The starting design was a 90-residue helical minibinder directed against a nitroreductase from an unclassified Mycobacterium.

Target sequence: MRPTLLKPYNKVIRPIAGRPHSPYALLEHVGRRTGRTYVTPVGAFPYEGGFVIGLSYGADVDWCRNLMASGRAALTWHGRTFSLERPEIIPMSPAVLQAVPSYFRLPARELKQFVWLHPPSA

Starting binder sequence: MFSEEEDFFDVIFGALYLNAAGFDFPPEKILETYEIHKEALRKKGREKELKIVEELEKKYREWVEKGGKNLLKFLDEFEKKFEELKEKYR

Backbone model:
């Protein structure tokens, strides 16, 4: 079974998520019903002071719903952990596509939406 | 925050991380990528970075020649080597 850039398999990419040069990050999100913390590997890329995460499975996935409910996230990307807030679903755009590394851009053109996680307010 | 010259090293590591995720980029395609970036660094006079890429390429070639096994372990060693090289050419 092989993952795609658009639909990674969690068990396959979890060992490499969050590493210094990995395109995959570890997203911490709080269950909207359970209150428990979950960690989900995602494709995440710096964007406008925060990060964008591709919605390969649409916005109805649990991690996205959890982010929208809590308004906060922690993301371990390239060996560093970031506190982020105000998740916002945004459409694909040339600016978002430019945030994606060159080797991801062709498959990333298939994505219609991203979650933008903002940096903390000053 | 992450707007600088990441493309050179992101591409070098990116294909290997994708292979760890289950993609099958063959060694010749990966080595082609090293050549493209080495030429770009030479053209820009980026000598320290060129040396780093050359040493990383050598490590990758040696791993391939030995059969290319245990990619996750190799990635740990590759990341460690990169940190050592950044210190060396600092």
């Amino acid at each position: 079974m092989r993952p795609t850039l658009l639909k990674p398999y969690n068990k396959v990419i979890r060992p490499i998520a969050g590493r210094p040069h990995s395109p995959y990050a570890l997203l911490e999100h709080v269950g909207r019903r359970t209150g428990r913390t979950y960690v989900t590997p995602v494709g995440a890329f710096p964007y406008e002071g925060g990060f964008v995460i591709g919605l390969s499975y649409g916005a109805d996935v649990d991690w996205c719903r959890n982010l929208m409910a809590s308004g906060r996230a922690a993301l371990t990307w390239h060996g560093r952990t970031f506190s982020l807030e105000r998740p916002e679903i945004i459409p694909m755009s040339p600016a978002v596509l430019q945030a994606v590394p060159s080797y991801f851009r062709l498959p990333a053109r298939e994505l219609k939406q991203f979650v933008w996680l903002h940096p903390p307010s000053a | 925050m992450f707007s600088e010259e990441e493309d050179f090293f992101d591409v070098i590591f990116g294909a290997l991380y994708l292979n760890a995720a289950g993609f099958d980029f063959p060694p010749e395609k990966i080595l082609e990528t090293y050549e493209i970036h080495k030429e770009a660094l030479r053209k820009k006079g980026r000598e320290k970075e060129l040396k780093i890429v050359e040493e990383l390429e050598k490590k990758y070639r040696e791993w391939v020649e030995k059969g290319g096994k245990n990619l996750l372990k190799f990635l740990d060693e590759f990341e460690k080597k990169f940190e050592e090289l950044k210190e060396k050419y600092r």

The binder sat on the target mainly through its first and fourth helices. On helix 1, F13 packed against target H21, Y17 lay across target I16, R19, H21, S22 and P23, L18 met target L5, Y24, Y103 and F104, and A20 touched target I16. In the following loop, F23 rested on target T4 and L5. From helix 4, D76 formed a salt bridge with target R19, E79 contacted target P20 and hydrogen-bonded to target H21, and F82 packed on the same histidine. All structures and binding effects described here were computed, and only experiments could confirm them.

Each candidate was compared with the working design, the best obtained up to that point. Substitutions always refer to the binder, and target residues are identified as such.

The first candidate, L18K, replaced the helix 1 leucine that packed against target L5, Y24, Y103 and F104. The modelled interface deteriorated, and the substitution was discarded. No reliable binding pose was obtained for the lysine variant. A charged amine probably fitted poorly in this largely aromatic patch, where it would lose water without gaining an acidic partner.

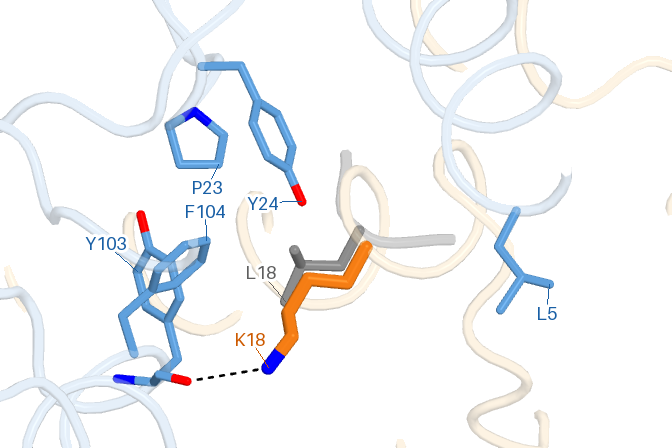
L18K is shown with target L5, P23, Y24, Y103 and F104, with the old side chain in gray, the new one in orange and target residues in blue. In every panel, a dashed line is a polar contact in that particular model; the description keeps to bonds found in a majority of the models.

F23M altered the loop residue resting on target T4 and L5. It was predicted to be neutral, so the working design kept its phenylalanine. The methionine made no persistent contact with the target, suggesting that packing against this N-terminal segment contributed little.

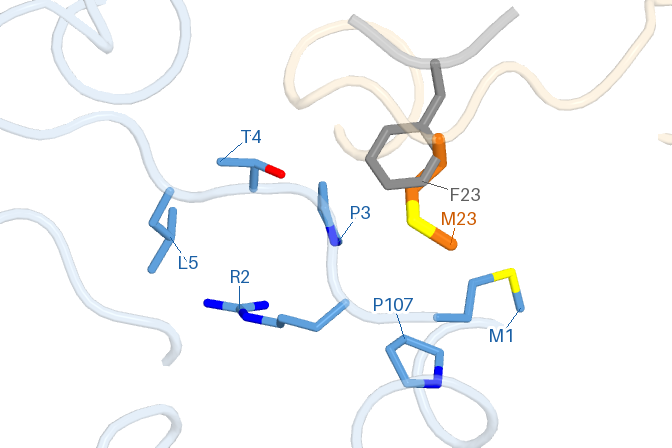
F23M is shown with target residues including P3, T4, L5 and P107.

On helix 4, E79I removed a glutamate that packed on target P20 and H21 and hydrogen-bonded to both the backbone and the side chain of that histidine. This candidate was less likely to bind, by the model, and was dropped. Its position on the target was uncertain. An isoleucine side chain cannot form hydrogen bonds, so the loss of polar contacts with the target loop was a plausible cause.

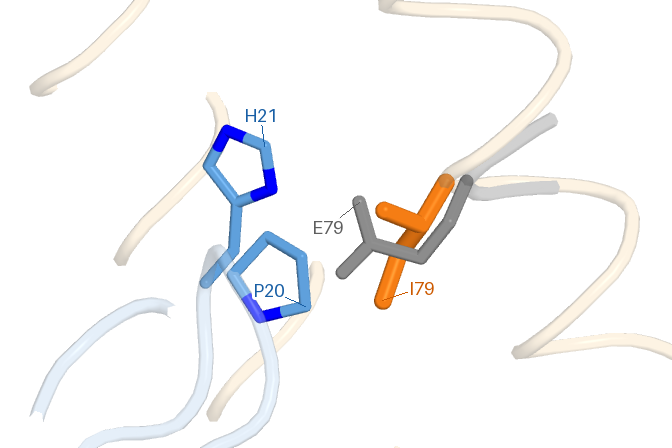
E79I, laid onto the earlier design's pose, is shown with target P20 and H21.

F2L fell near the binder's N-terminus, where the phenylalanine had no consistent target contact. The modelled interaction was essentially unchanged, and the substitution was not retained. Leucine also stayed free of the target, as might be expected of a position outside the main interface.

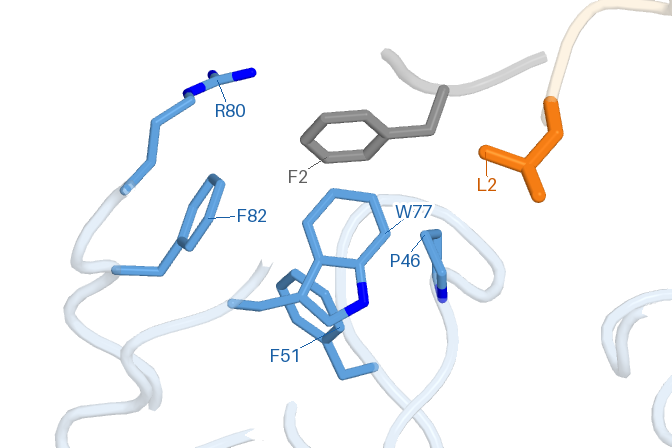
F2L is shown with target P46, F51, W77, R80 and F82.

The next candidate, F13Q, exchanged the helix 1 ring that packed against target H21 for a polar amide. The result was expected to be a weaker binder and was set aside. The model could not place it with confidence. Phenylalanine offers a histidine a broad, rigid face, which the flexible glutamine presumably could not reproduce.

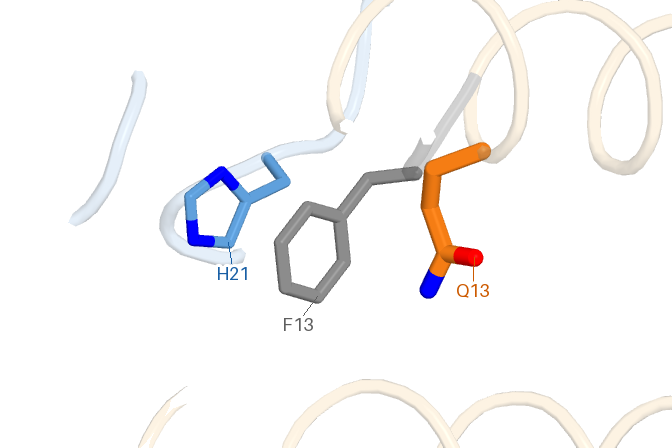
F13Q is shown with target H21.

V11D changed a helix 1 valine that only grazed target S102 and Y103. The prediction was deleterious, and valine stayed. No dependable pose emerged, and the slight original contacts did not explain the loss. Aspartate is a poor helix former and holds its charge close to the backbone, and either property may have mattered.

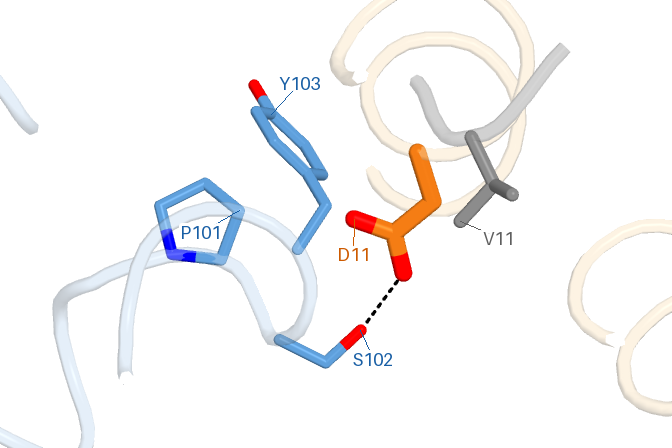
V11D is shown with target P101, S102 and Y103.

D76E lengthened by one methylene the helix 4 side chain that formed the salt bridge with target R19. Although the charge was conserved, the modelled interface deteriorated and the candidate was rejected. It lacked a well-defined pose. The pairing with arginine may have depended on the exact placement of the carboxylate as well as on its charge.

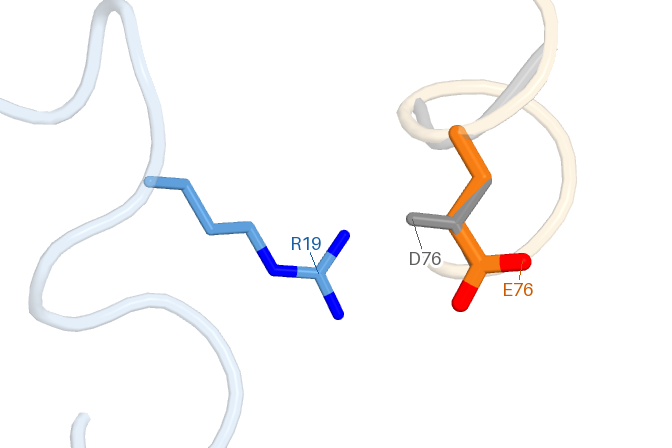
D76E, laid onto the earlier design's pose, is shown with target R19.

V11E returned to the valine lying at the edge of target S102 and Y103. This substitution was predicted to be neutral and was not carried forward. The glutamate hydrogen-bonded to the backbone and side chain of target S102, without a net benefit. Negative charge alone was therefore unlikely to explain the aspartate result; the longer reach of glutamate, or its greater ease in a helix, may have made the difference.

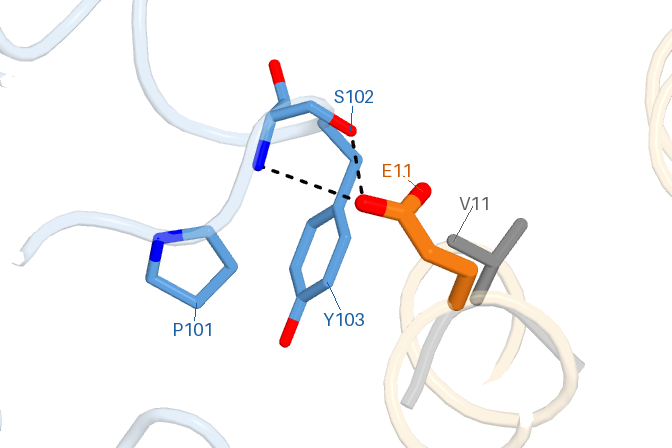
V11E is shown with target P101, S102 and Y103.

In F82L, a smaller aliphatic side chain took the place of the helix 4 ring that packed on target H21. The modelled interface improved, and this candidate became the working design. L82 made only slight contact with the histidine, so added packing did not account for the gain. Reduced bulk may have eased crowding around target H21, which binder F13 and E79 also approached.

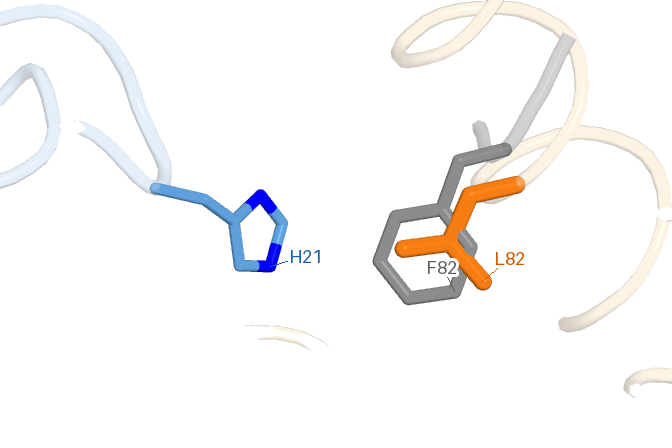
F82L is shown with target H21.

E79M was tested on this background, where the glutamate still packed against target H21 and hydrogen-bonded to it. The modelled interaction grew weaker, and E79 was kept. Methionine packed on target P20 and H21, while new hydrogen bonds linked binder D10 to target H21 and binder Y17 to the backbone of target P20. These evidently did not compensate. With both a branched and an unbranched hydrophobic replacement disfavored, the position appeared to benefit from its carboxylate.

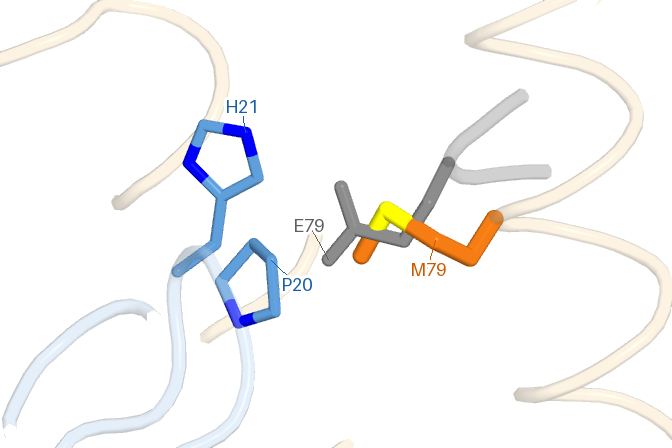
E79M is shown with target P20 and H21.

A15P placed a proline within helix 1, at an alanine that had no lasting target contact. It was predicted to be beneficial and joined F82L in the working design. P15 packed against target Y103, while binder V11 lost its contact with that tyrosine. Binder F2 also gained packing on target P46 and W77, and binder A20 on target I16. Proline usually disturbs a helix, but its ring packs well on aromatic faces, and this contact or a small adjustment of the helix may have outweighed the cost.

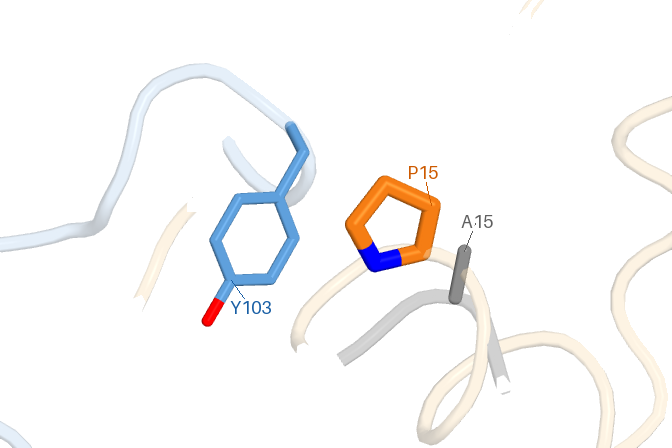
A15P is shown with target Y103.

Y17L was directed at the helix 1 tyrosine spanning target I16, R19, H21, S22 and P23. The candidate was much less likely to bind, by the model, and was discarded. No trustworthy arrangement of the complex was found. Leucine preserved hydrophobic character but probably could not match the flat shape and reach with which tyrosine covered this stretch of the target.

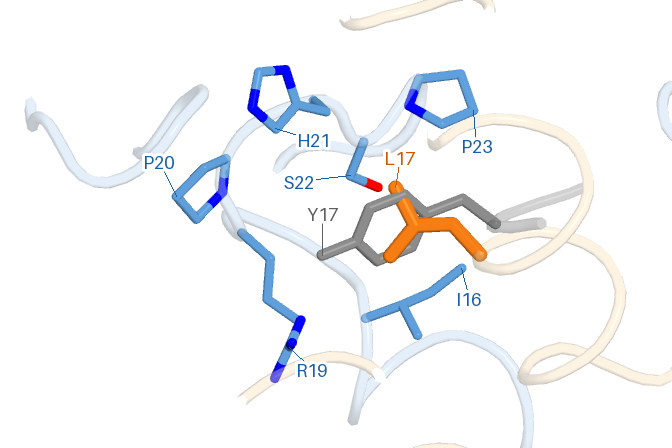
Y17L is shown with target I16, R19, P20, H21, S22 and P23.

At the neighboring position, L18W enlarged the leucine then packed against target Y24, Y103 and F104. The modelled interface deteriorated sharply, and leucine was retained. This variant also had no settled pose. The indole may have been too large for the space among the target's rings. Together with L18K, this suggested a site that required both nonpolar character and moderate size.

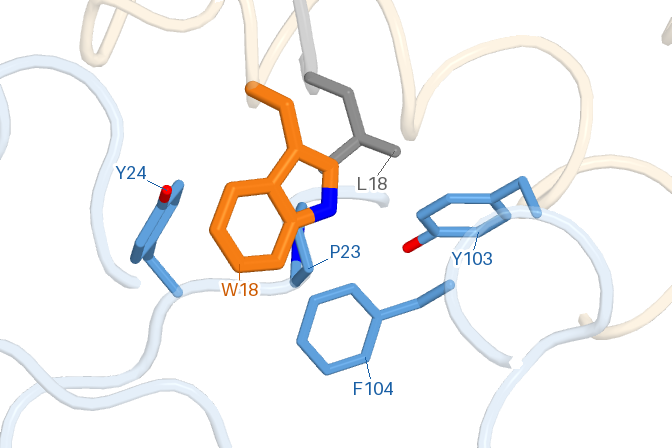
L18W is shown with target P23, Y24, Y103 and F104.

F8P introduced a proline near the start of helix 1, replacing a phenylalanine that made no regular contact with the target. The modelled interaction became much stronger, and the substitution was added to the working design. P8 itself remained clear of the target, but binder E6 gained hydrogen bonds to the backbone and side chain of target S102, and binder F9 packed on target H21. Binder F2 lost contact with target W77, and binder E79 lost its packing on target P20 and its hydrogen bond to the backbone of target H21. The effect therefore seemed indirect. Proline is well tolerated in the first turn of a helix and may have set this segment in a shape that presented its neighbors to the target.

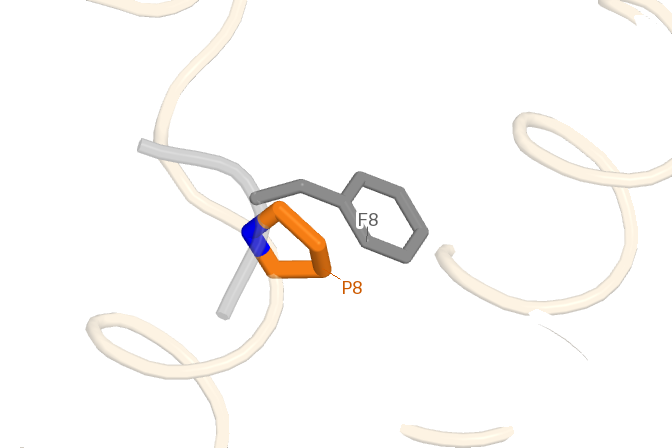
F8P is shown on its own, with no target residue close enough to be drawn.

D76S put a short, uncharged side chain in place of the aspartate paired with target R19. It was predicted to be deleterious and was not adopted. Serine only brushed the arginine, and the salt bridge was gone. Taken with D76E, the result implied that both the charge and the length of aspartate suited this position.

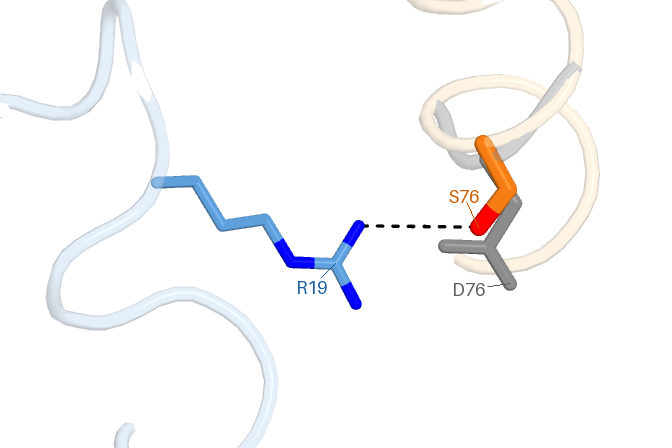
D76S is shown with target R19.

Y17A trimmed to a methyl group the tyrosine that covered target I16, R19, H21, S22 and P23. This candidate was expected to be a weaker binder, leaving the working design as it was. Alanine reached only target P23. Elsewhere, binder F13 gained packing on target S22, binder L18 packed on target P23, and binder K86 hydrogen-bonded to target H21, apparently without making up for the ring. The predicted loss was smaller than for Y17L, but the backgrounds differed, so the two could not be compared directly.

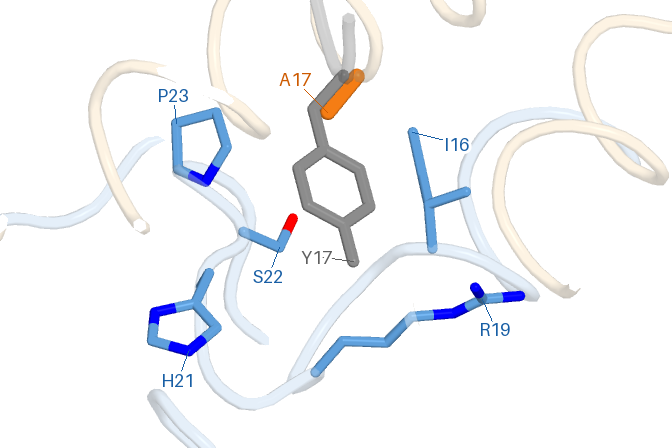
Y17A is shown with target I16, R19, H21, S22 and P23.

D10Y replaced a helix 1 aspartate that, in the working design, hydrogen-bonded to target H21. The modelled interaction became much weaker, and the candidate was dropped. Tyrosine packed on target H21 and H78, and binder D7 and E79 formed hydrogen bonds to target H21, with E79 also packing against it. However, the contacts of binder E6 with target S102 and of binder F9 with target H21, which had appeared with F8P, were lost. The bulky ring probably displaced the start of helix 1, in addition to removing the aspartate's hydrogen bond.

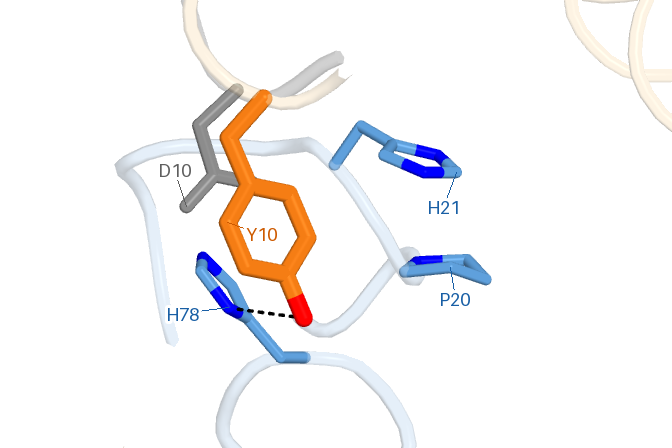
D10Y is shown with target P20, H21 and H78.

L72Q made polar a helix 4 residue that lightly touched target I16. The modelled interface deteriorated, and L72 was kept. Glutamine packed on target P15 and I16, and binder E79 returned to target P20 and H21, regaining its hydrogen bonds to the histidine while losing its packing on target R19. Binder F9 and D10 both lost their contacts with target H21. The binder may have shifted to a less favorable seating, so that extra contact at one position came at the expense of helix 1.

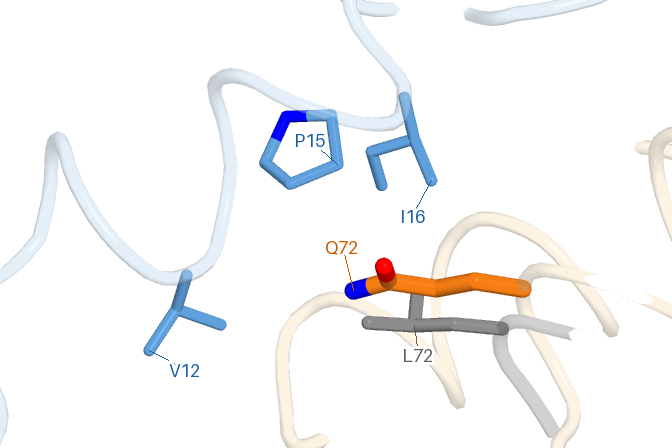
L72Q is shown with target V12, P15 and I16.

The best design overall was F8P+A15P+F82L. It was expected to be a much stronger binder than the starting design, and its interface was predicted with confidence.

Final binder sequence: MFSEEEDPFDVIFGPLYLNAAGFDFPPEKILETYEIHKEALRKKGREKELKIVEELEKKYREWVEKGGKNLLKFLDEFEKKLEELKEKYR

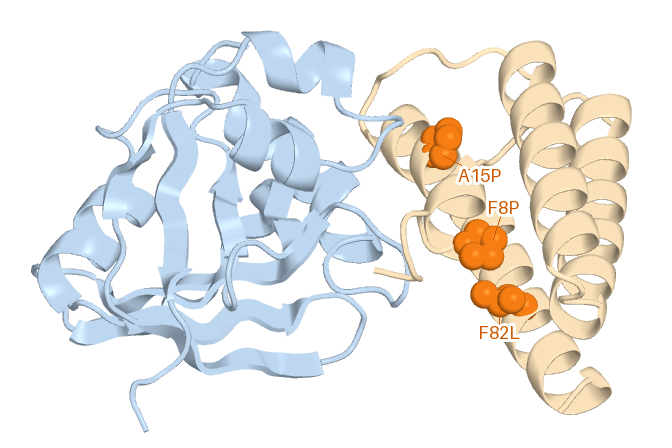
The final complex is shown with the target in pale blue, the binder in pale orange and the side chains that differ from the start as orange spheres.

The predictions favored a binder that gripped the target loop from R19 to P23 and the adjacent aromatic patch. On the loop, they called for a broad aromatic ring at binder position 17, another at 13 against target H21, and a small hydrogen-bonding residue at 10, with leucine preferred to phenylalanine at 82. Target R19 was best served by aspartate at 76 and glutamate at 79, both of which formed salt bridges to it in the final model. The patch formed by target Y24, Y103 and F104 favored a medium-sized nonpolar residue at 18, supported by proline at 15. Proline at 8 was favored without touching the target, possibly because it positioned binder E6 at target S102 and binder F9 at target H21. In the final model, binder A21 also packed on target I13 and Y24, and binder F23 on target F104 and P107, although neither contact was tested directly.

The predictions argued against charge or extra bulk at binder position 18, nonaromatic replacements at 13 and 17, a large ring at 10, aspartate at 11 and glutamine at 72. They also disfavored lengthening or neutralizing the acid at 76 and making 79 hydrophobic. Additional contacts alone were a poor guide, since several candidates gained them without any improvement in predicted binding.